# Substitutions in a minibinder against an ArsR family-like regulator

The starting design is an 82-residue minibinder that lays two helices across a helical surface of its target, an ArsR family-like transcriptional regulator from Betaproteobacteria.

Target: MAKRASAASATESDEVFELAAEVFRVMAAPMRLKIISSLCQGEKNVSQLLEEIDTTQPNMSQHLNTLYQAGVLGRRREGVQIYYRIINDRVVTLCRAVCTQIAIEADSR

Starting binder: SKNKKEEESKRLAKLLRALFNFGLELIRELKASGKENAEKEMAELVKEAIENFKEFVKEFPSEEFEELFAEFEERLERILNS

Here is the predicted structure of the unmutated complex.
Amino acid sequence: MAKRASAASATESDEVFELAAEVFRVMAAPMRLKIISSLCQGEKNVSQLLEEIDTTQPNMSQHLNTLYQAGVLGRRREGVQIYYRIINDRVVTLCRAVCTQIAIEADSR
Amino acid sequence: SKNKKEEESKRLAKLLRALFNFGLELIRELKASGKENAEKEMAELVKEAIENFKEFVKEFPSEEFEELFAEFEERLERILNS
Repeated sequence: MAKRASAASATESDEVFELAAEVFRVMAAPMRLKIISSLCQGEKNVSQLLEEIDTTQPNMSQHLNTLYQAGVLGRRREGVQIYYRIINDRVVTLCRAVCTQIAIEADSR
Repeated sequence: SKNKKEEESKRLAKLLRALFNFGLELIRELKASGKENAEKEMAELVKEAIENFKEFVKEFPSEEFEELFAEFEERLERILNS
């Protein structure tokens, strides 16, 4: 039974580049970079983020949704609170693989 | 206080360097893969990001940011002209 492996492989390659570019685009905004920096400490809900970052709740929610839709953040519900955390191991791994390859090559000199 | 602003400036500079390194490496990958349209689009994203962050960091006066932006602007041009 033949599969469309070649078409799937090409789609996966293009998808990886598109995902990486989208990750860069959403991280390359000052407010979103501050949110990412805060979440490196662990998951937080909107109220906790607003305590650290000076912005309005609607603006924070818009940025969080942008990061969530881009696959940078995940979220979970706990009661009435929604907690965000940095996720998408494949996106993180791809970003780290690019940056780590440079660091590994520099270190192995 | 000044020490607090200096620490925020150093964290921001580290994050910006990581971000711009990621952008430049993605451009190199796109160039090596022959994806010329995506390469040009990514280069514009990096240029826009540099300009946006220049405005953002004005409240953190530091020669470190001027040197960082100049470094990455030069590295970007070098990649695009290679």

The binder's Leu19 and Phe22 on helix 1, with Met42, Leu45, Val46 and Ala49 on helix 2, surround target Phe24. To one side, binder Leu15, Leu16, Phe53 and Phe56 cover the patch around target Pro30 and Leu33. To the other, Lys35 in the binder's loop pairs with target Asp14. All structures and binding outcomes here are computed, with no experiment behind them.

## Trial 1: L26F and F53I

Consider L26F with F53I. Relative to the parent, the best design so far, predicted affinity is sharply lowered. Binder Leu26 originally rests on target Ala20, and binder Phe53 on target Ala28, Ala29, Pro30 and Leu33. The variant has no reliable pose; crowding at 26 or lost aromatic surface at 53 could be responsible.

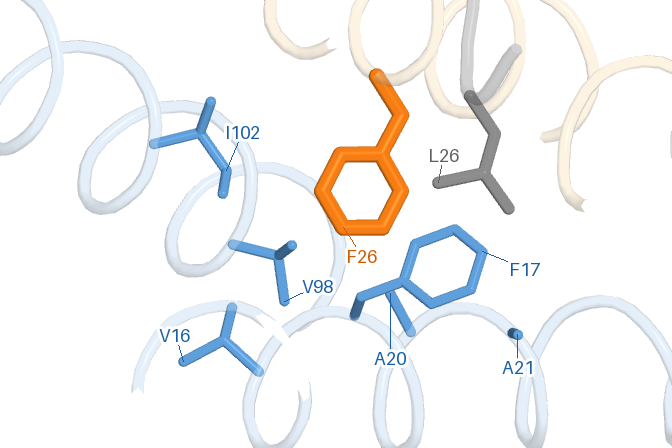
L26F near target Phe17, Ala20 and Ala21, with the old side chain gray, the new one orange and target residues blue. Throughout, dashed lines are the polar contacts of just the one model drawn; some don't hold up in repeat predictions, and the text doesn't count them.

## Trial 2: M42R

Versus the parent, M42R is predicted to bind far worse. Binder Met42 lies against target Ala21 and Phe24, a nonpolar spot that probably cannot accommodate a charge. No convincing complex emerges to check this against.

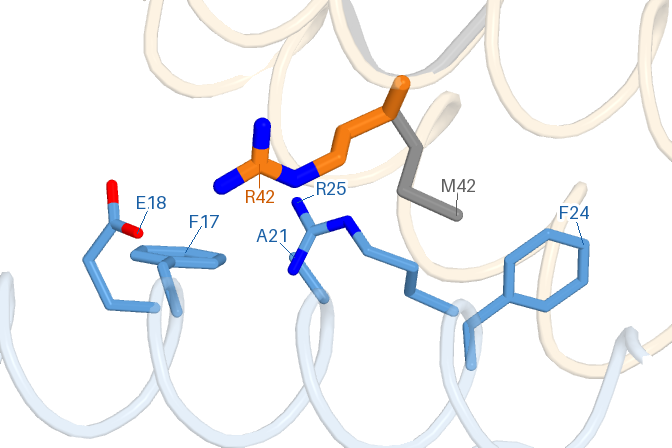
M42R laid onto the parent's pose, near target Ala21, Phe24 and Arg25.

## Trial 3: K35S and A49L

Once K35S and A49L are introduced, modelled binding becomes much weaker, and the pose is uncertain. Serine cannot reproduce the lysine's salt bridge to target Asp14, and leucine may be too large where binder Ala49 meets target Phe24. The two effects cannot be separated.

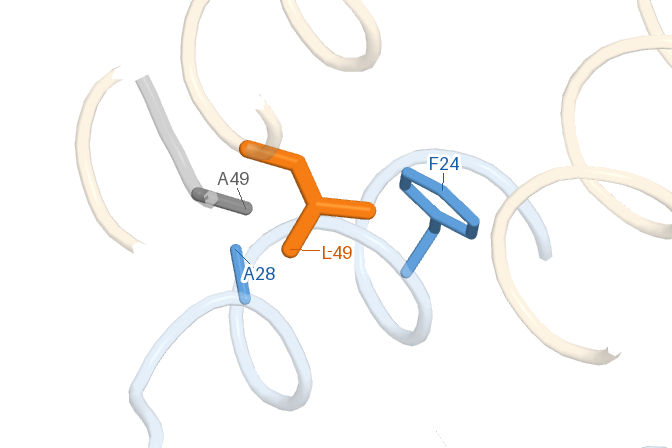
A49L beside target Phe24 and Ala28.

## Trial 4: G23Y

With G23Y, expected affinity falls far below the parent's. Gly23, on the binder's first helix, just grazes target Phe24. The variant cannot be placed with confidence, but a plausible reading is that glycine leaves room for the target's ring and tyrosine takes it away.

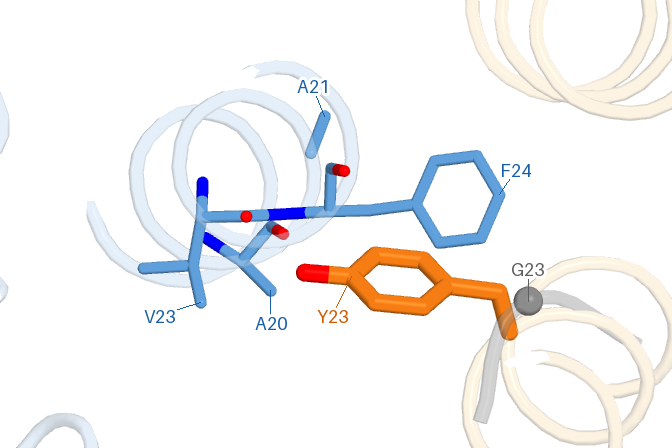
G23Y superimposed on the parent's pose, near target Ala20 and Phe24.

## Trial 5: M42I and L45Y

Against the parent, M42I with L45Y is computed to bind far worse. Both original side chains touch target Phe24, and the leucine also meets target Arg25. A β-branched isoleucine or a bulky tyrosine could spoil that fit, though there is no dependable pose to say which.

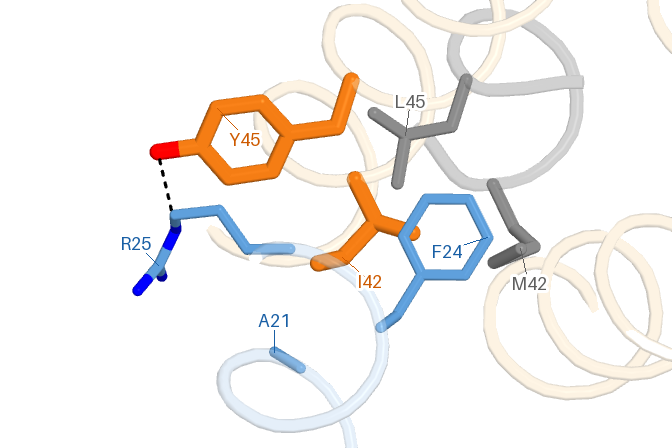
M42I and L45Y with target Ala21, Phe24 and Arg25.

## Trial 6: L26A

Once L26A is made, the design becomes a much weaker binder in the prediction, without a well-defined pose. Alanine presumably falls short of target Ala20, which leucine reaches, or leaves the binder's own helices less well packed.

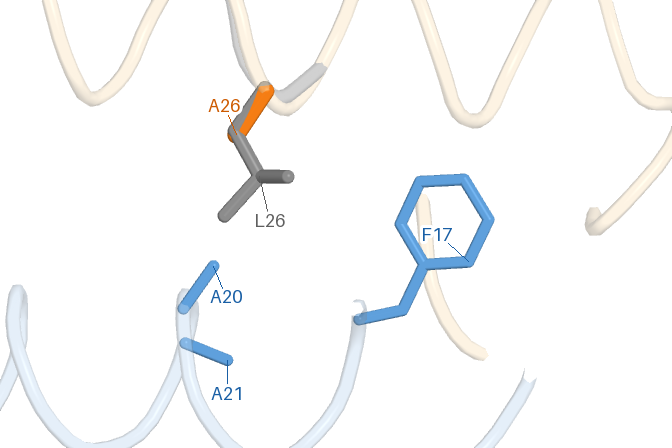
L26A laid onto the parent's pose, beside target Phe17, Ala20 and Ala21.

## Trial 7: F22L and L45I

Take F22L with L45I: predicted affinity is lowered. Binder Ile45 keeps the leucine's contacts with target Phe24 and Arg25, while binder Leu22 holds target Phe24 but gives up Ala20. Reduced coverage there may outweigh new helix 1 contacts with target Leu33 and Leu94, although neither substitution is tested alone.

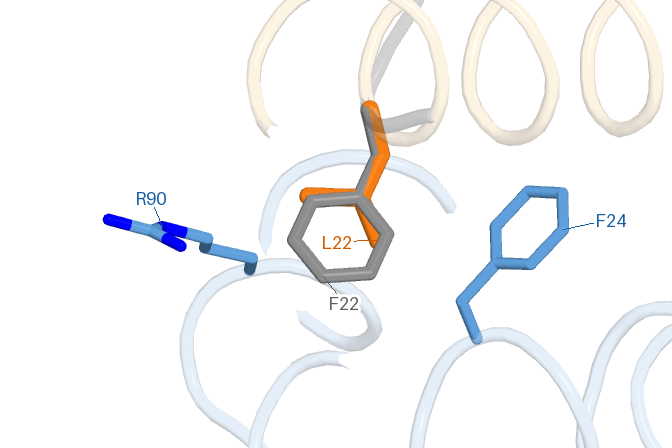
F22L near target Phe24 and Arg90, with the parent laid onto the new pose.

## Trial 8: F22W

Versus the parent, F22W is predicted to bind far better. The indole keeps the phenyl ring's contacts with target Ala20 and Phe24 and extends to target Val23 and Arg90, so the gain likely comes from spanning two target helices. Binder Arg11 and Leu12 also pick up target Gln41 and Leu33, respectively. This variant becomes the parent.

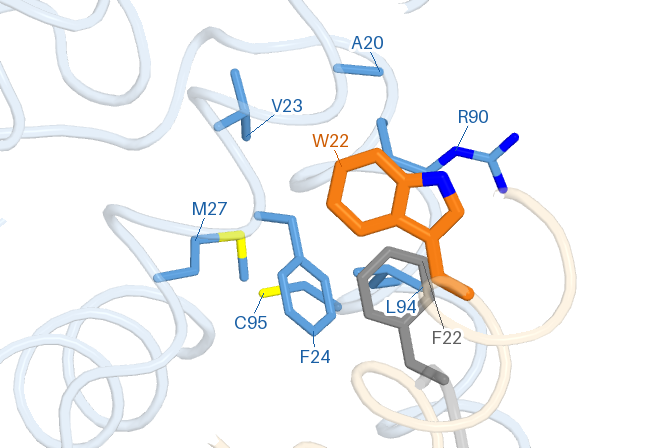
F22W among target Ala20, Val23, Phe24 and Arg90.

## Trial 9: K35R and F53W

Once K35R and F53W are added, modelled binding becomes tighter. Binder Arg35 retains the salt bridge to target Asp14 and also leans on target Ser13. Binder Trp53 still covers target Pro30 and Leu33, and donates a hydrogen bond to the backbone of target Ala28, which phenylalanine cannot do. Either substitution could supply the gain, and both are carried forward.

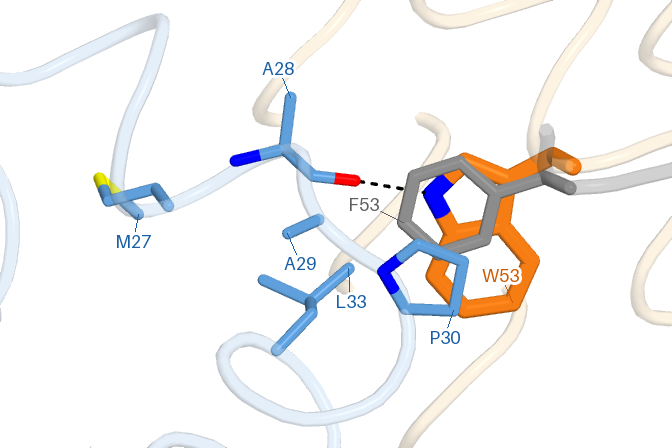
F53W beside target Ala28, Pro30 and Leu33.

## Trial 10: W22T and L45V

Consider W22T with L45V. Relative to the new parent, computed affinity is greatly lowered. Binder Thr22 makes no lasting contact in place of the indole's broad packing, and binder Val45 keeps target Phe24 and Arg25 but loses Ala21. Removing the tryptophan seems the likelier cause, though valine may contribute.

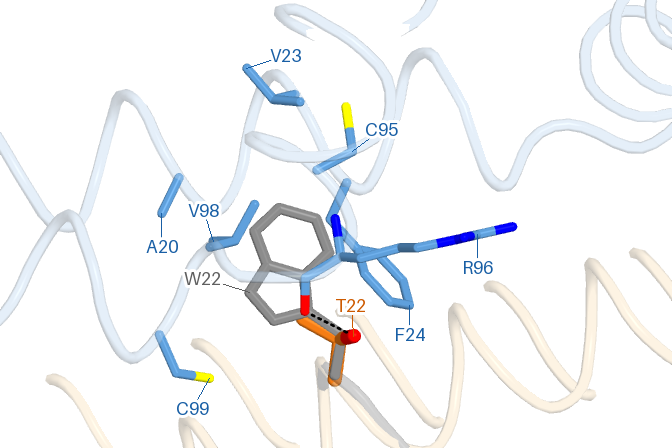
W22T with target Ala20, Val23 and Phe24.

## Trial 11: F20I and N52Q

F20I with N52Q is expected to bind about as well as the parent. Binder Phe20 has no persistent target contact, and isoleucine only brushes target Phe24. Binder Gln52 settles on target Pro30, which asparagine scarcely reaches. Both positions look peripheral, and the parent is retained.

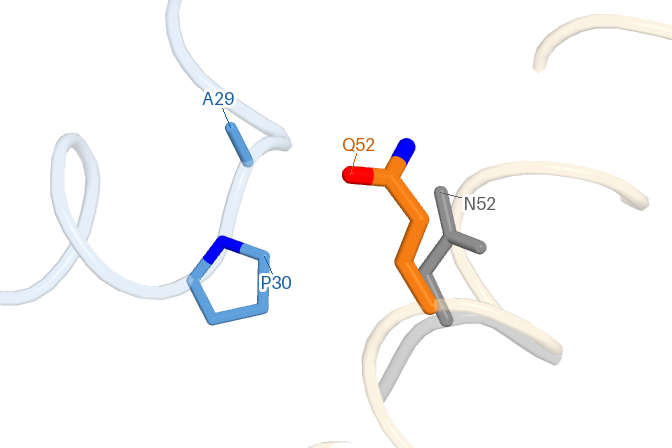
N52Q next to target Ala29 and Pro30.

## Trial 12: E41K

Once E41K is introduced, predicted binding becomes far weaker. Binder Glu41 sits near target Glu18, so reversing its charge might seem helpful, yet the lysine finds no stable partner. The pose shifts, helix 2 gains hydrogen bonds to the target backbone, and binder Arg11 loses its own to target Ser37. These contacts do not readily explain so large a loss.

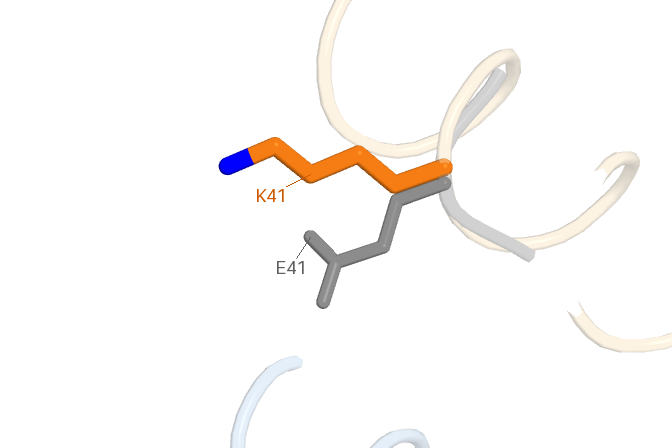
E41K with the parent laid onto the new pose and no target residue close enough to draw.

## Trial 13: R11F and F56Y

With R11F and F56Y, modelled affinity is essentially neither raised nor lowered. Binder Arg11 hydrogen-bonds to target Ser37 and Gln41; phenylalanine instead packs among target Ser37, Cys40, Val98, Cys99 and Ile102. Binder Tyr56 stays on target Pro30 and Lys34, adding a hydrogen bond to the latter. Gains and losses may cancel, and neither substitution is kept.

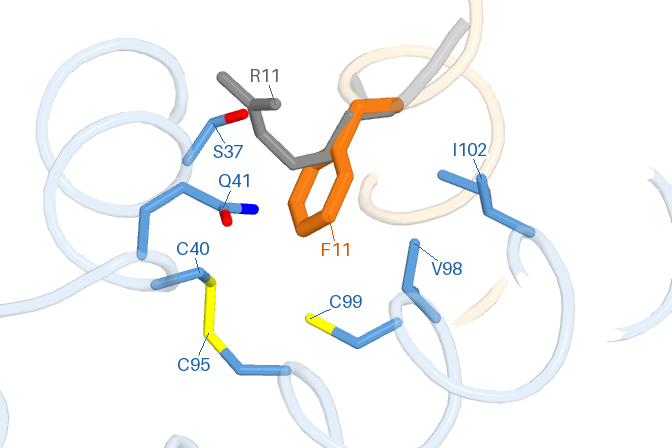
R11F among target Ser37, Cys40, Gln41, Val98 and Ile102.

## Trial 14: N52D and F56Y

Versus the parent, N52D with F56Y is predicted to bind about equally well. Binder Asp52 makes fuller contact with target Pro30, while binder Tyr56 packs as phenylalanine does, this time without the hydrogen bond. This edge appears to tolerate added polarity without rewarding it, and the parent stands.

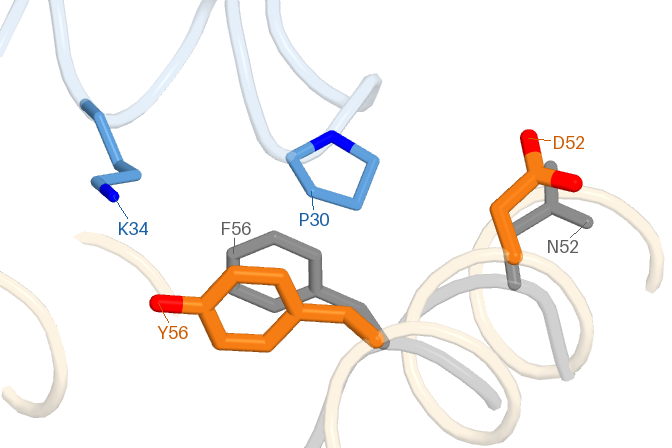
N52D and F56Y beside target Pro30 and Lys34.

## Trial 15: L30A

Once L30A is made, computed binding is neither appreciably tighter nor weaker. Binder Leu30 lies against target Phe17, whereas alanine hardly reaches it, suggesting that this contact contributes little. The substitution is not adopted.

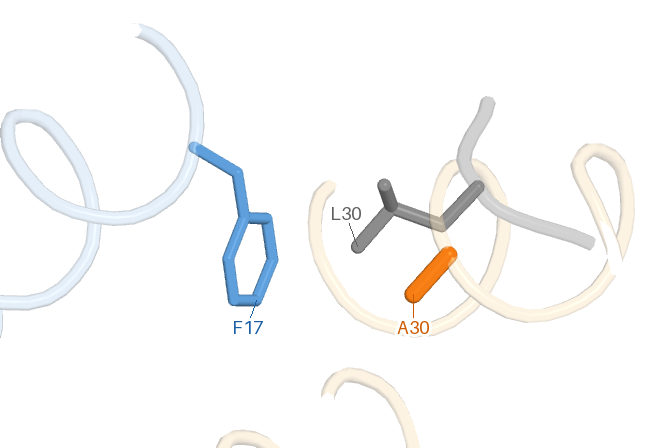
L30A next to target Phe17.

## Trial 16: L15F

Consider L15F: predicted affinity drops far below the parent's. Binder Leu15 nestles among target Leu33, Ile36, Ser37, Leu94 and Val98. Phenylalanine instead meets target Met27 and Ile102 in a shifted pose, and binder Arg11 loses its hydrogen bonds to target Ser37. The rigid ring probably does not fit the leucine's pocket.

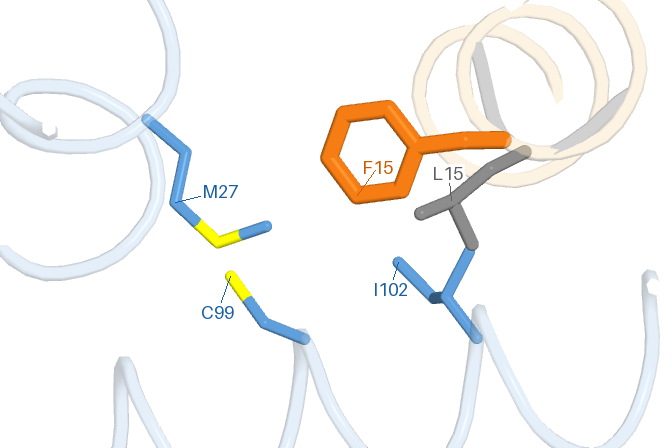
L15F near target Met27, Cys99 and Ile102, with the parent laid onto the new pose.

## The resulting design: F22W, K35R and F53W

The best design carries F22W, K35R and F53W. Its interface is modelled with confidence, and it is predicted to bind far better than the start.

Final binder: SKNKKEEESKRLAKLLRALFNWGLELIRELKASGRENAEKEMAELVKEAIENWKEFVKEFPSEEFEELFAEFEERLERILNS

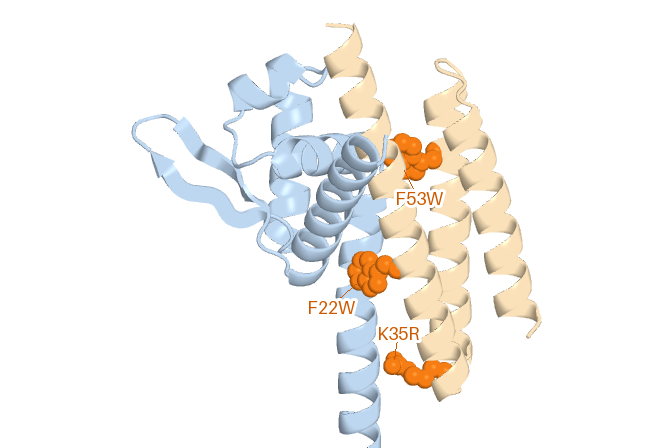
The whole complex, with the target pale blue, the binder pale orange and the F22W, K35R and F53W side chains as orange spheres.

## What this target wants

The predictions favor a close-fitting nonpolar enclosure for target Phe24, built from binder Leu19, Trp22, Met42, Leu45, Val46 and Ala49, with Gly23 apparently leaving room. Tryptophan at 22 is the clearest single gain. On either side, binder positions 15 and 26 do best with leucine among the residues tried.

Toward the ends of the interface, they favor binder Arg35 and Trp53, tested only together: a positive charge for target Asp14, and an aromatic hydrogen-bond donor for the patch around target Ala28 and Pro30. Binder positions 11, 20, 30, 52 and 56 appear more forgiving.

The binder changes they disfavor are aromatic bulk at 15 or 23, positive charge at 41 or 42, truncation at 26 and, judging from paired substitutions, a smaller side chain at 22.